# Shaping a minibinder against a ribosomal RNA methyltransferase

A proline, its ring set into a helix between a leucine and an arginine, marks this site on the target, ribosomal RNA small subunit methyltransferase I from the Terrabacteria group. The binder is a helical protein of 68 residues.

Target: MWARGSKGFEHSLPHSLGKVAPPPRGRAGWGRVSKLYVVATPIGNLEDLSARALRVLGEVSAIAAEDTRVTSRLLARHGIRKPMLSYRAPVERRGLPRVVAALEEGDVALVSDAGTPTLSDPGQALVTAAWAAGHTVVPIPGPSSVTAALSIAGYGGPGFTFVGYLPRKPGEMRRLLESLRADPRPAVAFESPFRIRKSLALIAESLPERSLTVTRELTKVHEEVLRGTASNVLEALGDRARGEFTLVFAGA

Starting binder: DDDDDDDDDERERVYRAFRRIIRRIKRRRNDDDDGSSRRAMRYILREFRDYYGPDDEYTQELIREALR

Modelled complex:
């Protein structure tokens, strides 16, 4: 039995890759210590579901899903049937306590509608709650539109930033764009089909010479990558405003 | 009616799980020099309270359990 008596949680481990400490075990009578798996799922192409994700989804006691209908469709393709719990907004109906209670009884997988959970969705609160409750949280790596778009943009720099969805309010958008004017790091953002044209127009106004790589429908049959200034991209986009967009701004 | 009974059963089940969690956090407190158990306790209590309400009888019982 490993007791929770070691000092500090932030101590540095040796550089040895073989010295990963096992997760803490509960004391006798503490109840079950479970795993919350944070499972990445396809962003548009079902071939992108990893073998490890598939195994974990088949093995857990329950799945916490953003939209249970979306997740059910994915699971059905693979013959998986599992109890599902929604964690989606609004806050007073999120069901977070129900997922936390499920972790007391067994392992739970957290999925979003597509890609990697917690990056721009409410799953982060569940991850925090699982750690607070003494469970372990385990990533199951896989698709992310952020890394996919960044990987094909070809922009160098000392790292990158992810800014989430572009702001809806013009003042906030202008402040964001001003912050990007001198930043040497590439920036990645999401935008909706309903706002992409307005956002590109404002980018063209504020950062007229900035190189962009704008993607939509990545991994799908009609995936599209548009490159150039915001004005170039806006013209090339035409009337095609379907699906979610991922924008990569070159560094300054 | 039947919907109310199901909600009460679920609420009690969730309460029992959270009570267990609180007891587990309390047992760790003696081994915790950096206040992480105190922060975990506040977070866990807040999550139950925000969902079921501050005046809920189980919310109040969890608070009492944490203070024991």
């Amino acid at each position: 039995m490993w007791a929770r008596g070691s000092k500090g949680f932030e101590h540095s481990l040796p550089h040895s890759l073989g010295k990963v400490a096992p997760p803490p075990r509960g004391r006798a009578g503490w109840g079950r210590v479970s795993k919350l798996y944070v499972v990445a799922t396809p962003i548009g192409n079902l071939e992108d579901l990893s073998a490890r994700a598939l195994r974990v989804l088949g093995e857990v006691s329950a799945i916490a899903a953003e939209d249970t209908r979306v997740t059910s469709r994915l699971l059905a393709r693979h013959g998986i049937r599992k109890p599902m719990l929604s964690y989606r907004a609004p806050v007073e109906r999120r069901g977070l306590p129900r997922v936390v209670a499920a972790l007391e009884e067994g392992d739970v997988a957290l999925v979003s509608d597509a890609g990697t959970p917690t990056l721009s969705d409410p799953g982060q609160a569940l991850v925090t709650a699982a750690w607070a409750a003494g469970h372990t949280v385990v990533p199951i790596p896989g698709p992310s539109s952020v890394t996919a778009a960044l990987s094909i943009a070809g922009y160098g720099g000392p790292g990158f930033t992810f800014v989430g969805y572009l702001p809806r309010k013009p003042g906030e958008m202008r402040r964001l764009l001003e912050s990007l004017r001198a930043d040497p790091r590439p920036a990645v953002a999401f935008e909706s089909p309903f706002r992409i044209r307005k956002s590109l127009a404002l980018i063209a106004e504020s950062l007229p010479e900035r190189s962009l790589t704008v993607t939509r429908e990545l991994t799908k049959v009609h995936e599209e990558v548009l490159r150039g200034t915001a004005s170039n991209v806006l013209e090339a986009l035409g009337d095609r405003a379907r699906g979610e967009f991922t924008l990569v701004f070159a560094g300054a | 009616d039947d919907d109310d009974d199901d909600d009460d059963d679920e609420r009690e089940r969730v309460y029992r799980a959270f009570r267990r969690i609180i007891r587990r956090i309390k047992r760790r407190r003696n081994d915790d020099d950096d206040g992480s158990s105190r922060r975990a306790m506040r977070y866990i209590l807040r999550e139950f309270r925000d969902y079921y309400g501050p005046d809920d009888e189980y919310t109040q019982e969890l608070i009492r359990e944490a203070l024991r």

Every structure and outcome here is computed, and nothing is measured in a laboratory. Each variant is compared with the current lead, initially the starting binder. Residues belong to the binder unless marked as the target's.

## Variant 1

In the first helix, Ala17 lies against target Ala101 and Glu104, Arg27 contacts target Gly29 and Trp30, and Arg28 grazes target Ala132 and Gly134. What happens with aspartate in place of Ala17, methionine in place of Arg27 and phenylalanine in place of Arg28?

Prediction: The modelled interface deteriorates sharply, and no reliable pose emerges. One possible cause is repulsion between Asp17 and target Glu104.

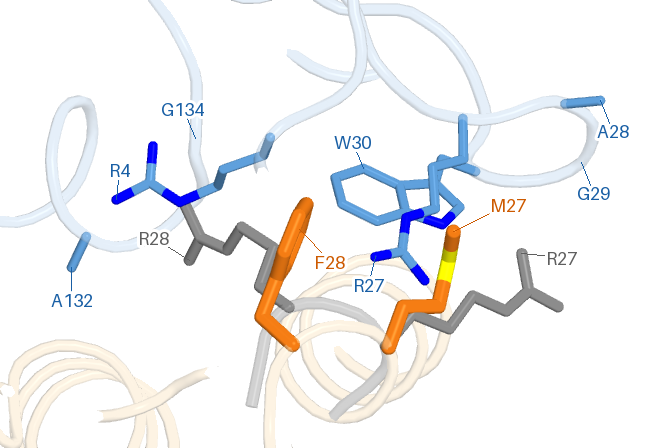
Phenylalanine in place of Arg28 and methionine in place of Arg27, overlaid on the lead's pose near target Trp30 and Ala132, with old side chains gray, new ones orange and target residues blue. Only one of the repeated predictions is pictured each time, with dashes for its possible hydrogen bonds; the description keeps to bonds found in a majority of the models.

## Variant 2

Arg20 pairs with target Glu104, and Ile25 brushes target Ala132. In the second helix, Tyr43 hydrogen-bonds to target Ala125's backbone and covers target Thr128, Ala129 and Ala132, while Glu47 meets target Leu96. How does the binder fare with lysine in place of Arg20, valine in place of Ile25, tryptophan in place of Tyr43 and aspartate in place of Glu47?

Prediction: Computed binding goes down steeply. Lys20 loses the salt bridge, and Trp43 retains only target Thr128, perhaps being too bulky to settle. Asp47 puts its charge against nonpolar target Leu96 and Pro97.

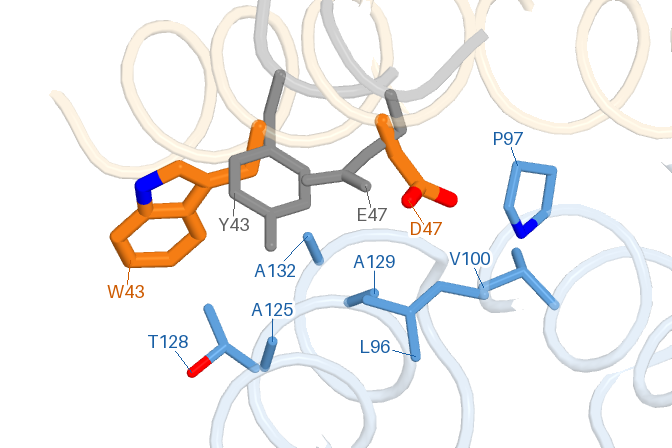
Tryptophan in place of Tyr43 and aspartate in place of Glu47, near target Leu96, Pro97 and Thr128.

## Variant 3

Arg24 forms a salt bridge with target Glu104 and a hydrogen bond to target Ala133's backbone. Asp31 and Asp34 lack steady contacts. What follows from phenylalanine in place of Arg24, glutamate in place of Asp31, serine in place of Asp34 and leucine in place of Tyr43?

Prediction: The set is computed to be highly unfavorable, leaving the binder's placement uncertain. Neither Phe24 nor Leu43 can supply its predecessor's side-chain hydrogen bonds, and either loss may contribute.

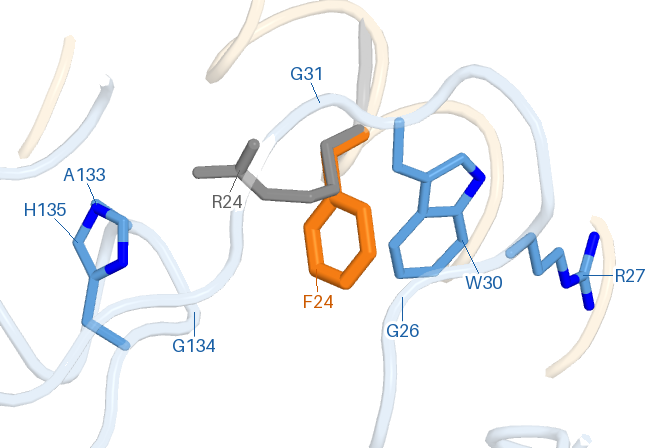
Phenylalanine in place of Arg24, overlaid on the lead's pose near target Trp30 and Ala133.

## Variant 4

Glu47 rests on target Leu96, while Asp6, in the acidic tail, and Asp31 have no regular partners. What is the effect of proline in place of Asp6, alanine in place of Asp31 and isoleucine in place of Glu47?

Prediction: The modelled interface improves, and this becomes the current lead. Ile47 packs against target Leu96, Pro97 and Ala129, a nonpolar patch that plausibly prefers hydrocarbon to carboxylate. The pose also shifts: Arg20 now pairs with target Glu105, and Tyr51 and the Asp4 backbone hydrogen-bond to target Arg98, which Pro6 skims. No substitution can take sole credit.

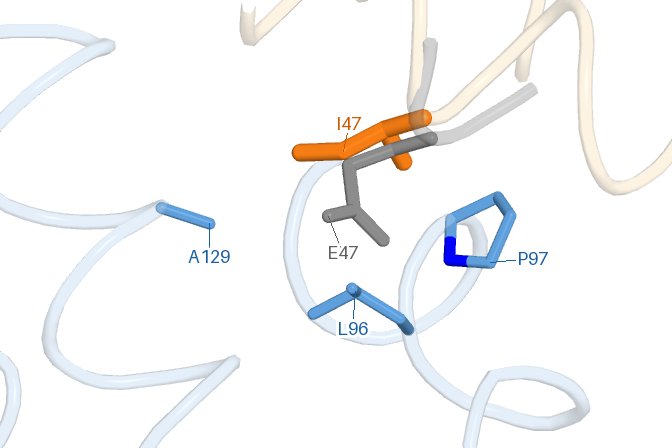
Isoleucine in place of Glu47, beside target Leu96, Pro97 and Ala129.

## Variant 5

Glu10 pairs with target Arg98, Phe18 covers target Pro97 and Val100, Ile47 occupies its patch, and Asp50 grazes target Arg93. What comes of aspartate in place of both Glu10 and Phe18, glutamate in place of Ile47 and valine in place of Asp50?

Prediction: This is predicted to diminish binding greatly, with no dependable pose. Asp18 and Glu47 would bring charges against the nonpolar surface around target Pro97, probably at a heavy cost in lost hydration.

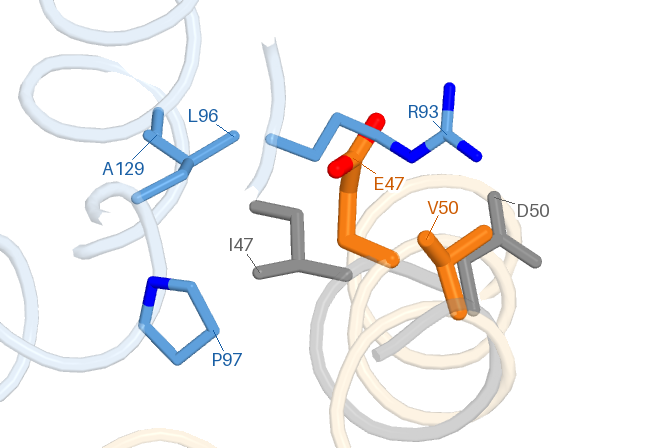
Glutamate in place of Ile47 and valine in place of Asp50, overlaid on the lead's pose near target Arg93, Leu96 and Pro97.

## Variant 6

Glu10 and Arg20 form salt bridges, Arg28 brushes target Gly134, and Ala40 sits on target Ala132. How does binding respond to aspartate in place of Glu10, valine in place of Arg20, tyrosine in place of Arg28 and arginine in place of Ala40?

Prediction: Computed binding stays about level, so the lead stands. In a shifted pose, Asp10 still pairs with target Arg98, and Arg40 adds a hydrogen bond to target Ala132's backbone. Val20 gives up its predecessor's salt bridge, which is apparently dispensable or compensated.

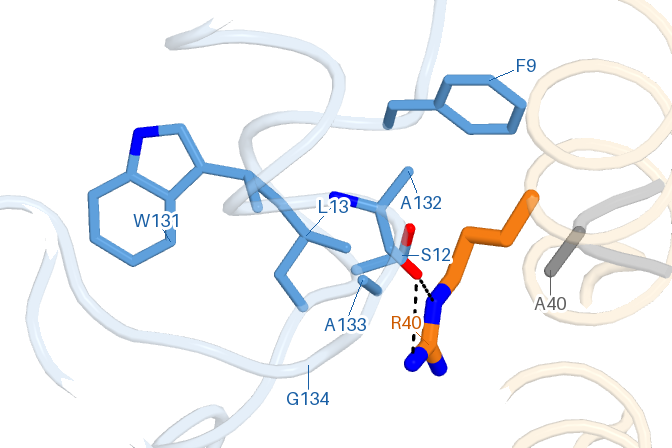
Arginine in place of Ala40, near target Trp131 and Ala132.

## Variant 7

Asp1 has no steady partner, Glu10 meets target Arg98, and Ile21 lies against target Glu104 and Ala133. What results from serine in place of Asp1, alanine in place of Glu10 and valine in place of Ile21?

Prediction: The modelled interface is essentially unchanged, and the lead stays. Val21 preserves the packing. Ala10 loses touch with the target, suggesting that this salt bridge adds little.

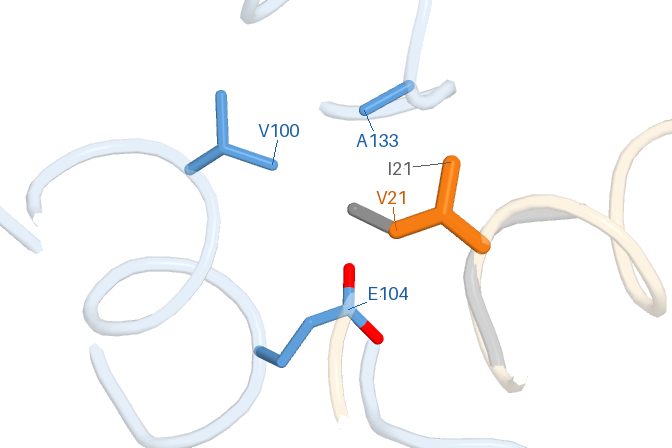
Valine in place of Ile21, with the lead overlaid on the new pose, near target Val100, Glu104 and Ala133.

## Variant 8

Phe18 covers target Pro97 and Val100, whereas Asp1 and Arg39 make no lasting contact. What happens with glutamate in place of Asp1, aspartate in place of Phe18 and asparagine in place of Arg39?

Prediction: Computed binding goes down drastically, and the model finds no convincing pose. Asp18 is the likeliest cause, since it alone replaces a contacting residue, exchanging a broad nonpolar ring for a charge.

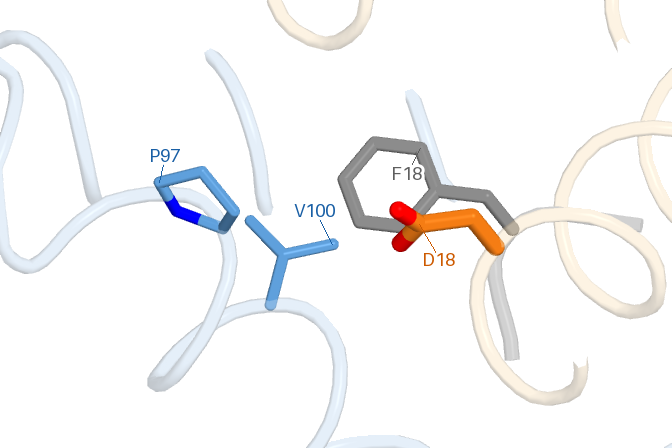
Aspartate in place of Phe18, overlaid on the lead's pose beside target Pro97 and Val100.

## Variant 9

Asp8 and Ser36 lack steady contacts, Ile25 skims target Ala132, and Tyr43 hydrogen-bonds to target Ala125 while covering target Thr128 and Ala129. How does the binder fare with glutamate in place of Asp8, leucine in place of Ile25, alanine in place of Ser36 and phenylalanine in place of Tyr43?

Prediction: The set is computed to be roughly neutral and is not kept. Phe43 retains the packing without the hydrogen bond, so the ring seems to matter more than the hydroxyl. Ala36 picks up target Pro14.

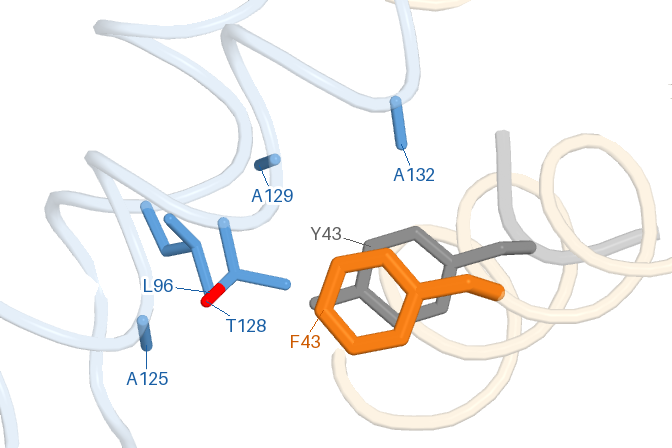
Phenylalanine in place of Tyr43, near target Ala125, Thr128 and Ala129.

## Variant 10

Glu10, Arg20 and Asp50 meet target Arg98, Glu105 and, faintly, Arg93, respectively. Tyr51 rests on target Arg94 and Pro97 and hydrogen-bonds to target Arg98. What follows from arginine in place of Glu10, alanine in place of both Arg20 and Asp50, and tryptophan in place of Tyr51?

Prediction: The modelled interface deteriorates severely, with no trustworthy pose. Arg10 may repel target Arg98, or Trp51 may be too large for its spot.

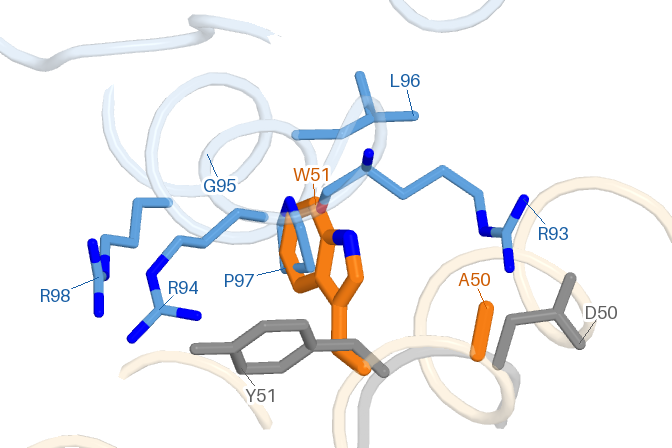
Tryptophan in place of Tyr51 and alanine in place of Asp50, overlaid on the lead's pose near target Arg93, Arg94 and Pro97.

## Variant 11

Asp3 has no regular partner, Arg27 leans on target Trp30, and Ala40 touches target Ala132. What comes of asparagine in place of Asp3, glutamate in place of Arg27 and leucine in place of Ala40?

Prediction: These substitutions are predicted to diminish binding. Leu40 keeps its contact, but Glu27 only grazes the tryptophan, whose ring may prefer a positive neighbor. Asp4 and Tyr51 also lose their hydrogen bonds to target Arg98.

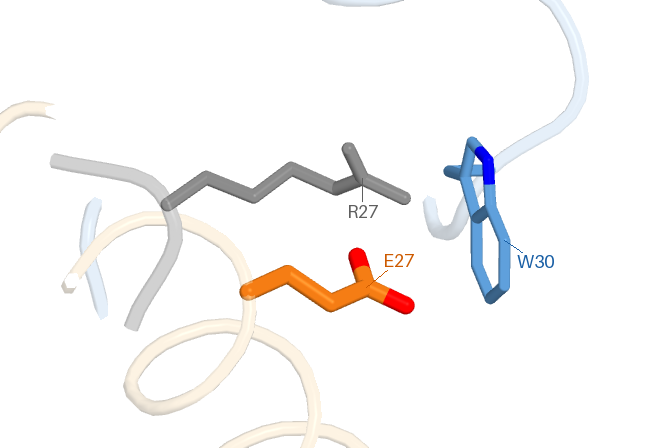
Glutamate in place of Arg27, beside target Trp30.

## Variant 12

Arg20 pairs with target Glu105, and Asp50 brushes target Arg93. Arg24 engages target Glu104 and the backbone of target Trp30 and Ala133. What is the effect of lysine in place of Arg20, glutamate in place of Arg24 and isoleucine in place of Asp50?

Prediction: Computed binding goes down a long way. Glu24 holds no steady contact, and Lys20 merely skims target Glu104, although Ile50 reaches target Glu92. Charge reversal beside target Glu104 is the likely problem.

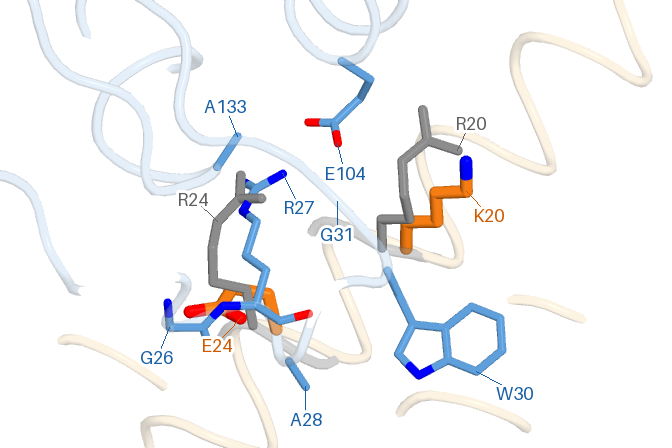
Glutamate in place of Arg24 and lysine in place of Arg20, near target Trp30, Glu104 and Ala133.

## Variant 13

Asp1 lacks a partner, Arg20 and Arg24 pair with the target's glutamates, and Ile44 covers target Ala132 and Ala133. What results from tyrosine in place of Asp1, aspartate in place of Arg20, methionine in place of Arg24 and valine in place of Ile44?

Prediction: The combination is computed to be strongly unfavorable. The pose shifts, Asp20 disengages and Val44 hardly reaches the target. Met24 packs against target Ala133 without polar bonds, suggesting that length alone cannot replace arginine.

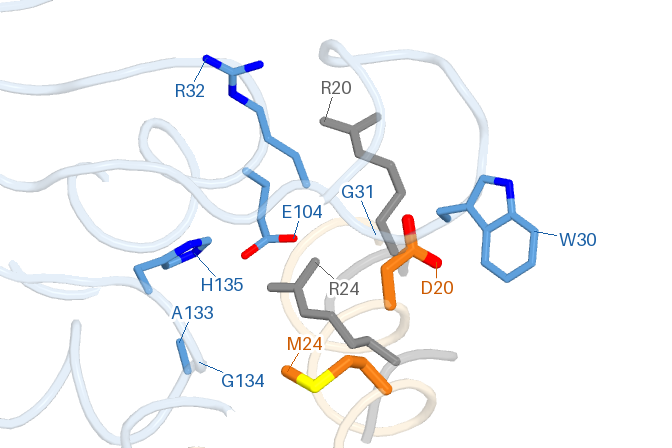
Methionine in place of Arg24 and aspartate in place of Arg20, near target Glu104 and Ala133.

## Variant 14

Ala17 and Phe18 contact the target helix from Pro97 to Glu104, Arg28 grazes target Gly134, and Ala40 meets target Ala132. What happens with glycine in place of Ala17, isoleucine in place of Phe18, glutamate in place of Arg28 and proline in place of Ala40?

Prediction: The modelled interface deteriorates greatly. Gly17 keeps only faint contacts, and Ile18 and Glu28 have no steady ones. Pro40 still touches the target, but both proline and glycine may destabilize the binder's helices.

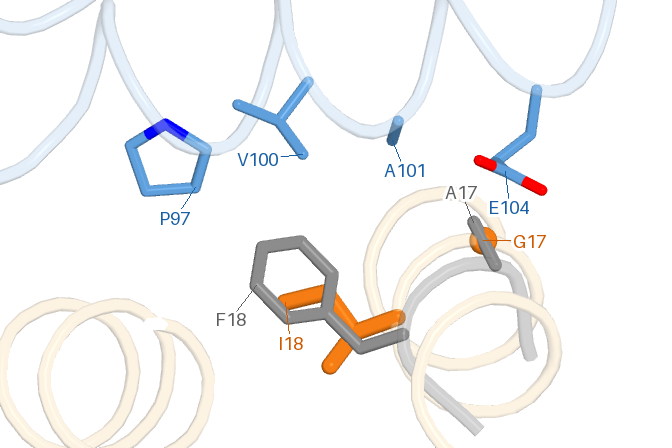
Glycine in place of Ala17 and isoleucine in place of Phe18, near target Pro97, Val100 and Ala101.

## Variant 15

Ala17 nestles against target Ala101 and Glu104, Phe18 covers target Pro97 and Val100, and loop residue Asp33 has no steady partner. What follows from aspartate in place of Ala17, histidine in place of Phe18 and glutamine in place of Asp33?

Prediction: This is predicted to diminish binding sharply, and the pose is uncertain. Asp17 again would face a like charge, while histidine's ring may be too polar for this surface.

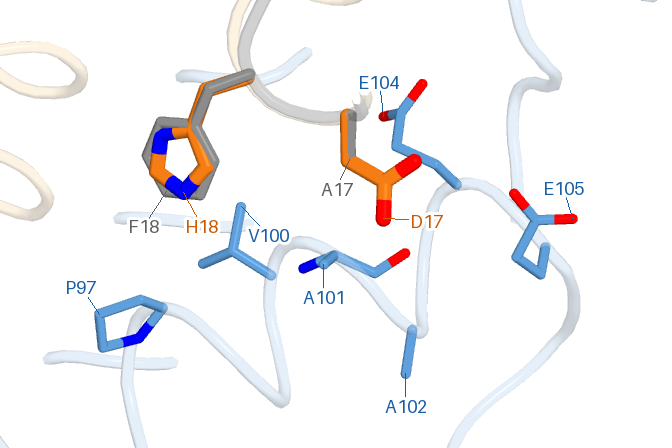
Histidine in place of Phe18 and aspartate in place of Ala17, overlaid on the lead's pose near target Pro97, Ala101 and Glu104.

## Variant 16

Asp4's backbone hydrogen-bonds to target Arg98, Phe18 and Ile47 both touch target Pro97, and Ile47 also meets target Leu96 and Ala129. How does binding respond to valine in place of both Asp4 and Phe18, and leucine in place of Ile47?

Prediction: Computed binding goes down. Val4 keeps the backbone bond, but Val18 falls short of the target and Leu47 misses target Ala129. Phe48 now meets target Pro97 and Val100, perhaps partly covering for the missing ring.

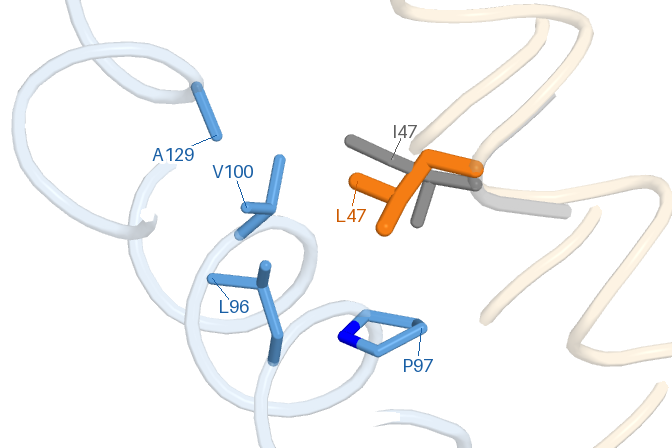
Leucine in place of Ile47, with the lead overlaid on the new pose, near target Leu96, Pro97 and Ala129.

## Variant 17

Asp4 and Tyr51 hydrogen-bond to target Arg98, and Tyr51 also rests on target Arg94 and Pro97. Asp32 and Leu67 lack steady contacts. What comes of glutamate in place of Asp4, glycine in place of Asp32, phenylalanine in place of Tyr51 and asparagine in place of Leu67?

Prediction: The set is predicted to boost binding and becomes the current lead. Phe51 gives up the hydrogen bond but adds packing against target Arg93. Glu4's backbone bonds to target Arg94, and Asp3 gains a salt bridge with target Arg93. The ring's fit, the tail's new contacts or both could be responsible.

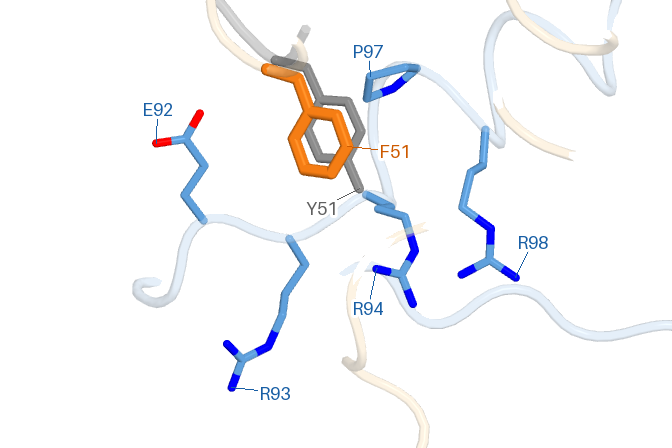
Phenylalanine in place of Tyr51, beside target Arg93, Arg94 and Pro97.

## What the predictions favor

The best design is variant 17, which also carries the substitutions of variant 4. Its modelled interface is confident and much improved over the start.

Final binder: DDDEDPDDDERERVYRAFRRIIRRIKRRRNAGDDGSSRRAMRYILRIFRDFYGPDDEYTQELIREANR

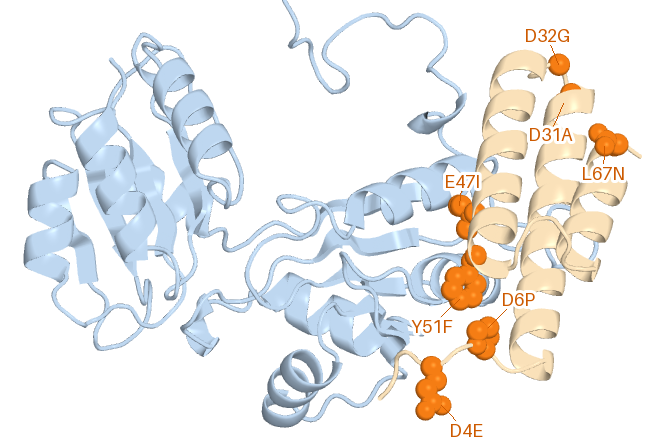
The final complex, with the target pale blue, the binder pale orange and side chains that differ from the start as orange spheres.

Because substitutions come in groups, individual preferences remain inferences. The predictions favor nonpolar cover around target Pro97, with phenylalanine at binder positions 18 and 51 and isoleucine at 47. Along the target helix from Ala125 to Ala133, they favor tyrosine or phenylalanine at 43 and retaining Ile44. Near target Glu104, they favor alanine at 17, isoleucine or valine at 21, and arginine at 24, which combines a salt bridge with hydrogen bonds to the target backbone.

The acidic tail complements target Arg88 and Arg93 in the final model, while the salt bridges from binder positions 10 and 20 appear negotiable. The changes to avoid, on these predictions, are acids at 17, 18, 24 or 47, smaller or more polar residues at 18, loss of Arg24, and possibly tryptophan at 43 or 51.